Sequence changes in a minibinder against a hemerythrin-like protein

The target is a bacterial hemerythrin-like domain-containing protein.

Target sequence: MNMIDSIEGRHAEMLQIISDLRAMMTMQQLKILPTAKTAHQLICELSDKMKAHIADQDAGIYPDLLVHEDAKLKSMAWGFINGQKPMRSQFDAYHQKWLKECDFNFTEEFLSDTHELFKMIEERIERETKVLVPTLRSAGMYEQSIAAH

Starting sequence of the 90-residue minibinder: MSEREREEEELRKKLRPIVEEMKVGLIKHLSKLKNVSKETKSDILDLFSDILEKVMEYLVRKLIPVKEARKIFEKELEDFAAHVDDKYGN

The two are predicted to dock like this:
Amino acid sequence: MNMIDSIEGRHAEMLQIISDLRAMMTMQQLKILPTAKTAHQLICELSDKMKAHIADQDAGIYPDLLVHEDAKLKSMAWGFINGQKPMRSQFDAYHQKWLKECDFNFTEEFLSDTHELFKMIEERIERETKVLVPTLRSAGMYEQSIAAH
Amino acid sequence: MSEREREEEELRKKLRPIVEEMKVGLIKHLSKLKNVSKETKSDILDLFSDILEKVMEYLVRKLIPVKEARKIFEKELEDFAAHVDDKYGN
């Protein structure tokens, strides 16, 4: 499995969690305590997966792009790195507001904030799918021979 | 602490002043931009700082000699300053 396959695999995992969460994002359902606990667990899992995804990129892809001779690859890396700041801020604010205390008292504001969190994650995944991955492939980066086994 | 970790930390300490030198270089470059707000200049510098930290950790991981690392950092400043000029310059 190469780096690009790993990115796409993590995308699929996070999008599946978002899909599962969307199915339970109503006030009627969240009043049911087991449902609220499950939503909390899935949101924590989603957050952990996104943080790990960013950490893997910071340790691998972005340093490789930043030292690359092709100015277009550097410019792409600059853009994705710049996008991490508002994402990190939104994750931190969301965690502090809804996840830290584990009180499960979810409100209409929780639903609104959670849908905004999903949108942020989905928009980042979309940009990686439409810009990052095709650019890495076009540059021949991280191509691995699967036939090597 | 392993021997590899000691070598990485020693290199990081030698590279840190070079990273700060590059930030000063960008600050001087930004001071020449007349139609860019102080808030935008701060955002540009913050991004460059993040870039330099990632480059430094790459160079540390590879144990790149200080002299070679300096050339890489100087190239990063040159490229980023040119990008800033292209995006915000007259």

All structures and outcomes here are computed predictions, not measurements, and real binding may differ.

The starting design serves as the initial baseline. The first variant, L47I, changes a leucine in binder helix 2 that rests against target I81 and N82. In this model, L47I appears to leave the binder far worse at binding the target. No reliable bound arrangement emerges. Isoleucine is as large as leucine but branches nearer the backbone, so shape may matter here as well as hydrophobicity.

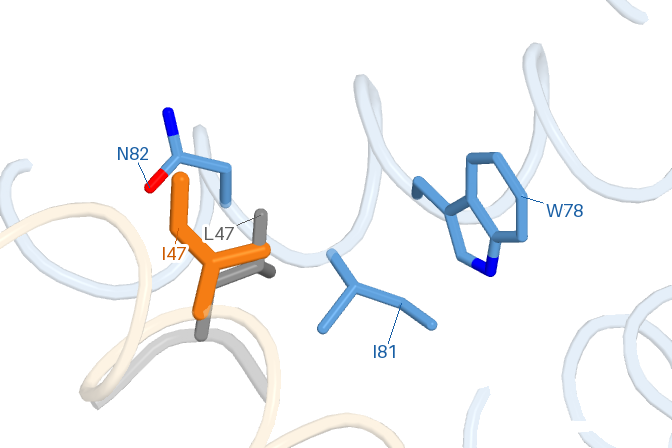
L47I beside target W78, I81 and N82, with the old side chain in gray, the new one in orange and target residues in blue. These views use one predicted model apiece and draw its polar contacts as dashes; a bond that most other predictions lack is treated as absent in the text.

E76W replaces a glutamate in binder helix 3 that forms a salt bridge with target K74. As predicted, the change is a large loss for binding. The binder's placement becomes uncertain, plausibly because a bulky, neutral ring cannot supply the charge that pairs with the lysine.

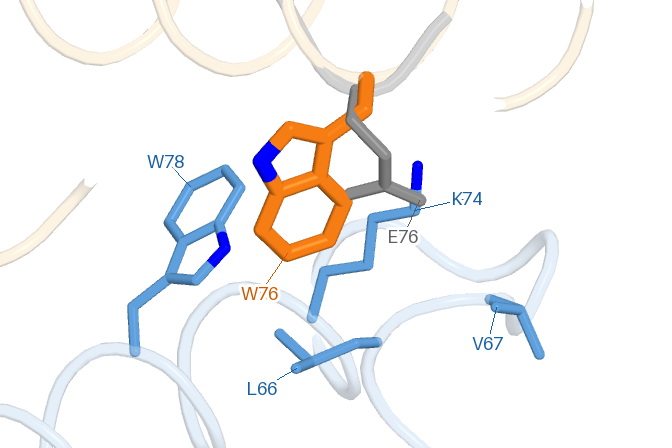
E76W laid onto the baseline pose, with target L66, V67, K74 and W78.

L47R/K75Y alters both the leucine lying on target I81 and N82 and a helix 3 lysine that only grazes target K74. With this pair, the binder is expected to hold the target much less firmly. The model cannot dock it convincingly. A charged arginine may suit the surface around target I81 poorly, although the two effects cannot be separated.

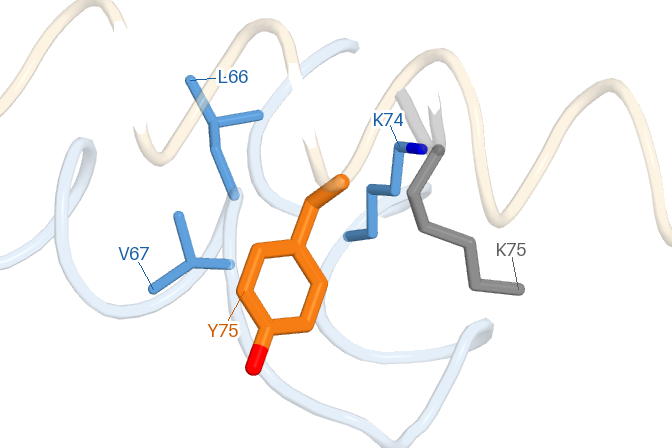
K75Y with target L66, V67 and K74.

L47M/R61K changes the same leucine together with binder R61, a helix 2 residue that hydrogen bonds to the backbone of target A59. This variant probably binds far worse, according to the prediction. No trustworthy complex is obtained. Methionine is more flexible than leucine, and lysine offers fewer hydrogen-bonding options than arginine, so either could contribute.

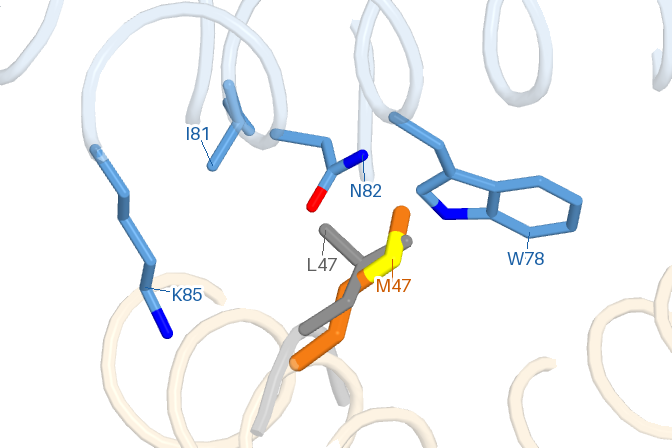
L47M with target W78, I81, N82 and K85.

H83Y exchanges a helix 3 histidine that leans on target W78. In the model, the change appears to leave the binder worse at binding. The tyrosine still lies against that tryptophan, so the contacts do not explain the decline.

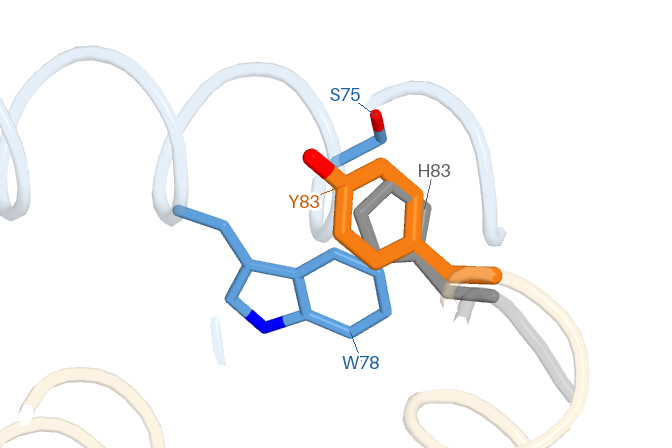
H83Y with target S75 and W78.

I72G removes a helix 3 side chain that just reaches target V67. On the computed evidence, this is essentially neutral for binding, and the baseline keeps I72. Glycine makes no consistent contact with the target, suggesting that the original light contact contributes little.

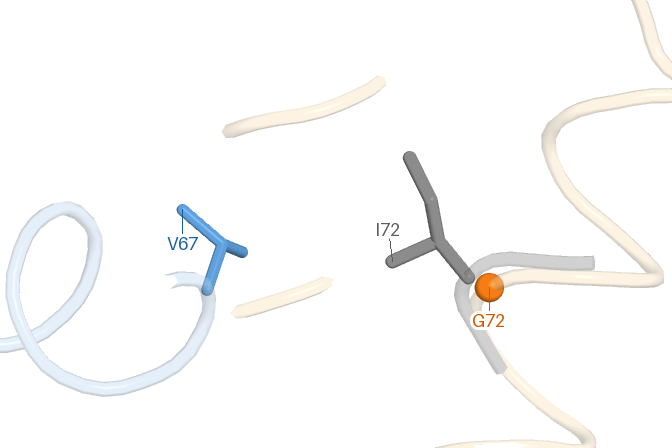
I72G with target V67.

D50W places tryptophan in helix 2, where the aspartate only brushes target I81. With D50W, the binder is predicted to grip the target far less firmly. Its bound position is no longer well defined. The site may lack room for a large hydrophobic group, or the aspartate's charge may help in a way that direct contacts do not reveal.

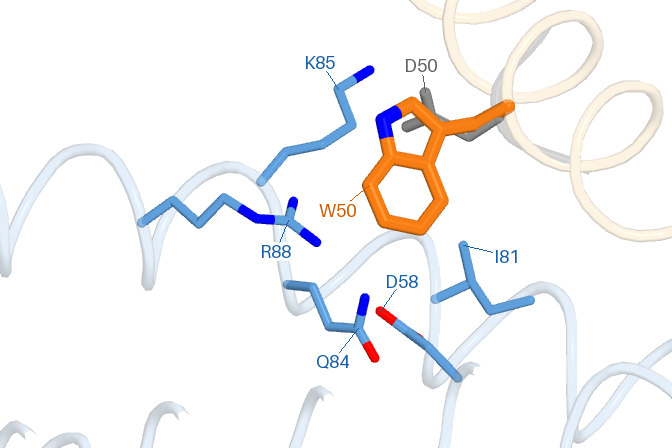
D50W with target D58, I81, Q84, K85 and R88.

H83R substitutes arginine for the binder histidine next to target W78. The modelled variant binds about equally well and is not carried forward. Arginine preserves the contact, perhaps because its flat, charged end can lie against an aromatic ring. Since tyrosine also reaches that ring, contact alone seems insufficient to judge this position.

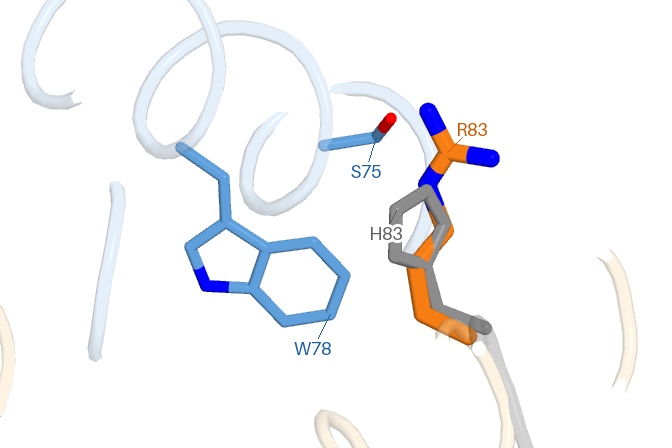
H83R with target S75 and W78.

E76R reverses the charge of the binder glutamate paired with target K74. In this model, the binder appears much worse at binding. No dependable pose is found. Repulsion from the lysine may contribute, but the simplest reading of E76R and E76W together is that the negative charge matters.

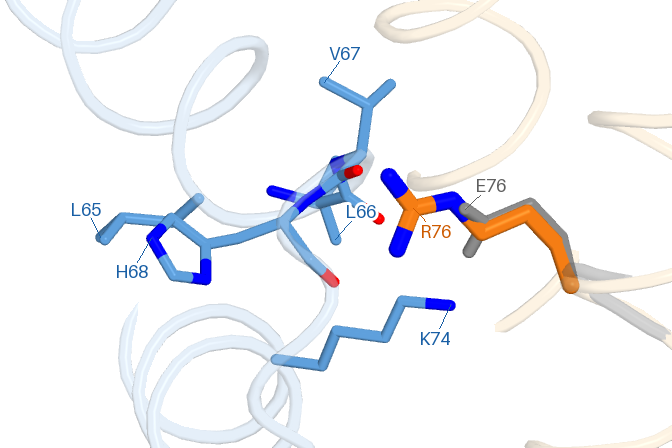
E76R superposed on the baseline pose, with target L65, L66, V67, H68 and K74.

I51S puts a small polar residue in place of a helix 2 isoleucine nestled against target L66 and W78. The prediction makes this a gain for binding, and the variant becomes the baseline. Serine only skims target L66, W78 and I81. Binder L47 now meets target W78, while binder K54 loses its packing against target L66 and binder D79 loses its packing against target W78. A smaller side chain may let the surfaces settle differently around the tryptophan, outweighing the lost hydrophobic contact.

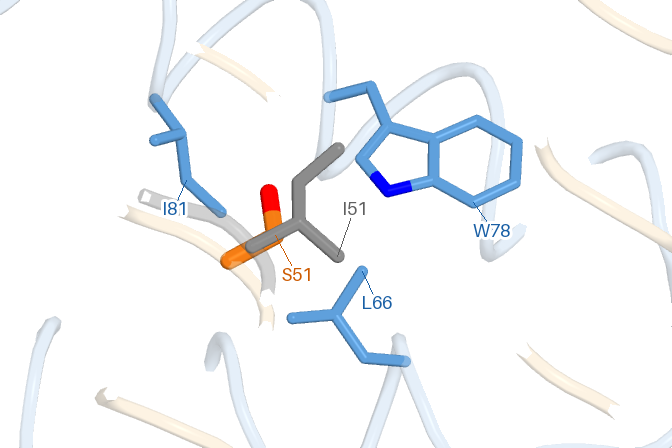
I51S with target L66, W78 and I81.

S51H replaces that new serine, with its light contacts to target L66, W78 and I81. With histidine there, the binder is expected to hold the target much less firmly. The model cannot place it with confidence. A rigid ring probably crowds this spot, consistent with serine also being preferred to isoleucine.

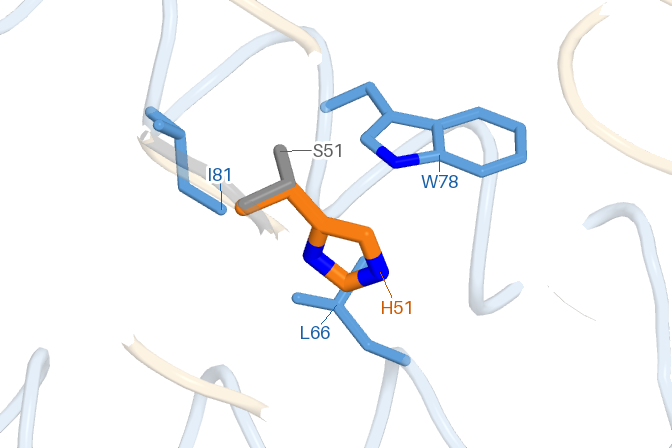
S51H laid onto the baseline pose, with target L66, W78 and I81.

Y58P/D79I changes a helix 2 tyrosine that covers target P63 and V67, and a helix 3 aspartate that lies against target K74 and forms a salt bridge with it. This variant is predicted to bind far worse. The complex is too uncertain for contacts to be assigned. Proline may distort the helix and isoleucine cannot pair with a charge, but neither change is tested alone.

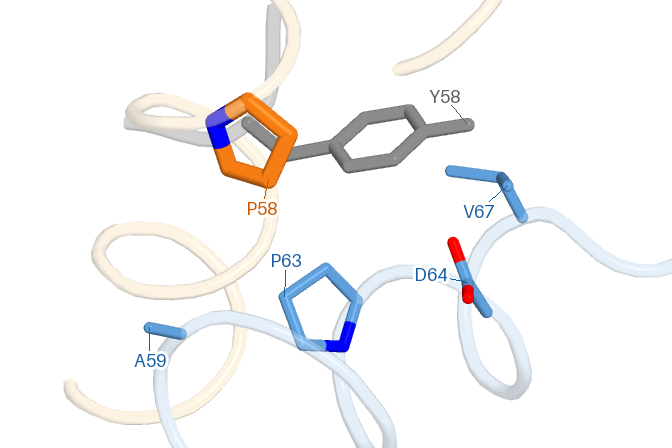
Y58P superposed on the baseline pose, with target A59, P63, D64 and V67.

S51I/R61K restores isoleucine where serine skims target L66, W78 and I81, and replaces the arginine bonded to the backbone of target A59. In this model, the pair appears to leave the binder worse at binding. Binder I51 again presses on target L66 and W78, whereas K61 finds no stable partner. Packing returns between binder K54 and target L66, binder D79 shifts its packing from target K74 to W78, and binder L47 parts from target W78. Undoing I51S could account for the decline, leaving the cost of R61K unclear. This variant retains a defined pose and differs from L47M/R61K only at position 47, which implicates methionine in that earlier result.

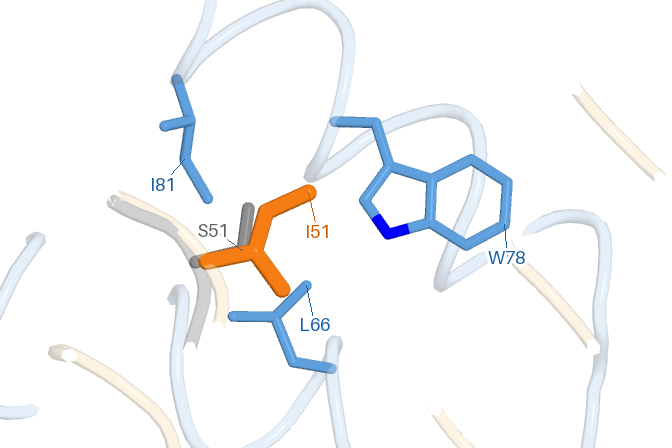
S51I with target L66, W78 and I81.

D79E lengthens the binder aspartate that touches and pairs with target K74 by one methylene group. As computed, the change is a large loss for binding. No credible docking remains even though the charge is conserved, which suggests that the reach and geometry of the acid are important.

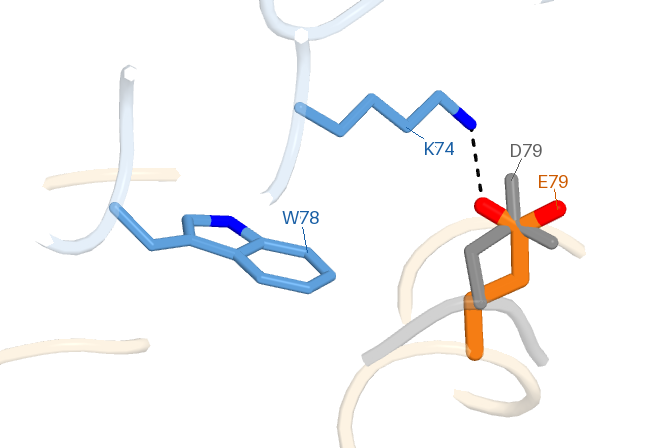
D79E with target K74 and W78.

D50L/F80D alters the binder aspartate at the edge of target I81 and a helix 3 phenylalanine set against target W78. With both changes, the modelled binder holds the target far less firmly. Its position is unresolved. Trading an aromatic ring for a charge beside tryptophan is plausibly costly, but D50 is also lost, as in D50W, so either change could be responsible.

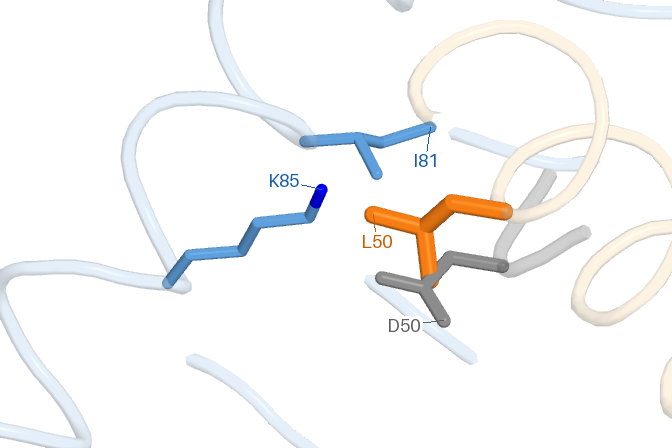
D50L with target I81 and K85.

L45Y/K54M changes two residues in binder helix 2. L45 has no regular contact with the target, while K54 runs along target D58, Y62 and I81 and forms a salt bridge with that aspartate. This variant probably binds better, by the prediction, and becomes the baseline. Binder M54 keeps the same neighbours without the salt bridge, and Y45 makes no lasting target contact. Methionine may suit the tyrosine and isoleucine surface by avoiding partial burial of a charge, although an indirect contribution from Y45 cannot be excluded.

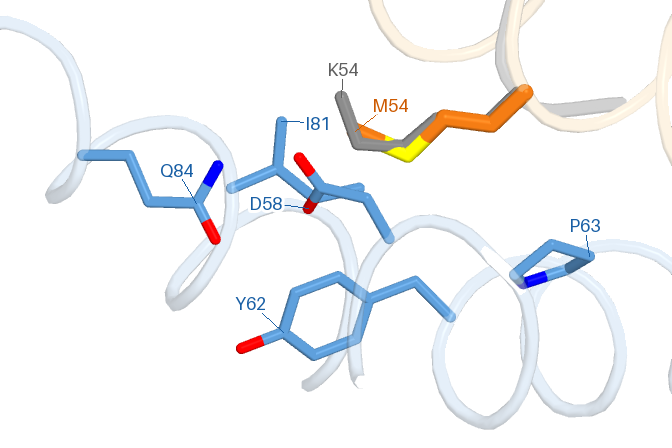
K54M with target D58, Y62, P63, I81 and Q84.

The best design overall is L45Y/I51S/K54M, which has a confidently modelled interface and is predicted to bind far better than the starting design.

Final sequence: MSEREREEEELRKKLRPIVEEMKVGLIKHLSKLKNVSKETKSDIYDLFSDSLEMVMEYLVRKLIPVKEARKIFEKELEDFAAHVDDKYGN

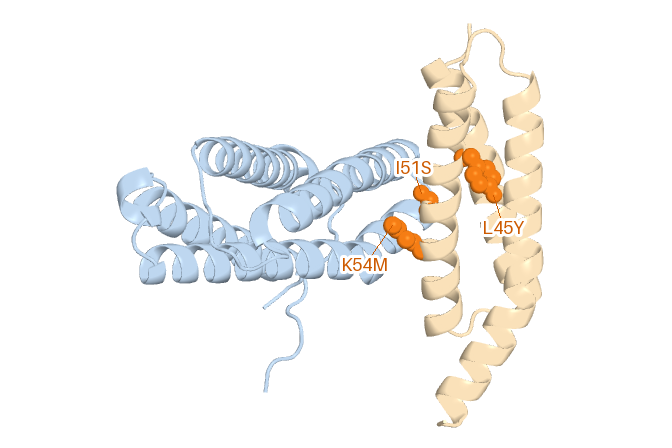
The final complex, with the target in pale blue, the binder in pale orange and the side chains changed by L45Y/I51S/K54M as orange spheres.

The predictions favor a binder that covers the target's nonpolar surface with carefully sized side chains from helices 2 and 3. In helix 2, this means leucine at 47 against target W78, I81 and N82, a small residue such as serine at 51, and methionine at 54 against target D58, Y62 and I81, the last supported only in combination with binder Y45. Binder V55 meets target L66 and V67, and binder Y58 rests on target P63 while hydrogen bonding to target D64. In helix 3, binder F80 and H83 both contact target W78, with the histidine also reaching target S75. Arginine is tolerated at 83, whereas tyrosine is disfavored.

Among the polar contacts, the predictions favor glutamate at binder 76 and aspartate at 79, both paired with target K74. The final design also retains a salt bridge from binder D46 to target K85, which is untested, and a hydrogen bond from binder R61 to the backbone of target A59, whose value is uncertain. The changes to avoid are reshaping L47, adding bulk at 50 or 51, removing the acid at 76 and lengthening the one at 79. Proline at 58 and aspartate at 80 are also suspect, though each is seen only alongside another change.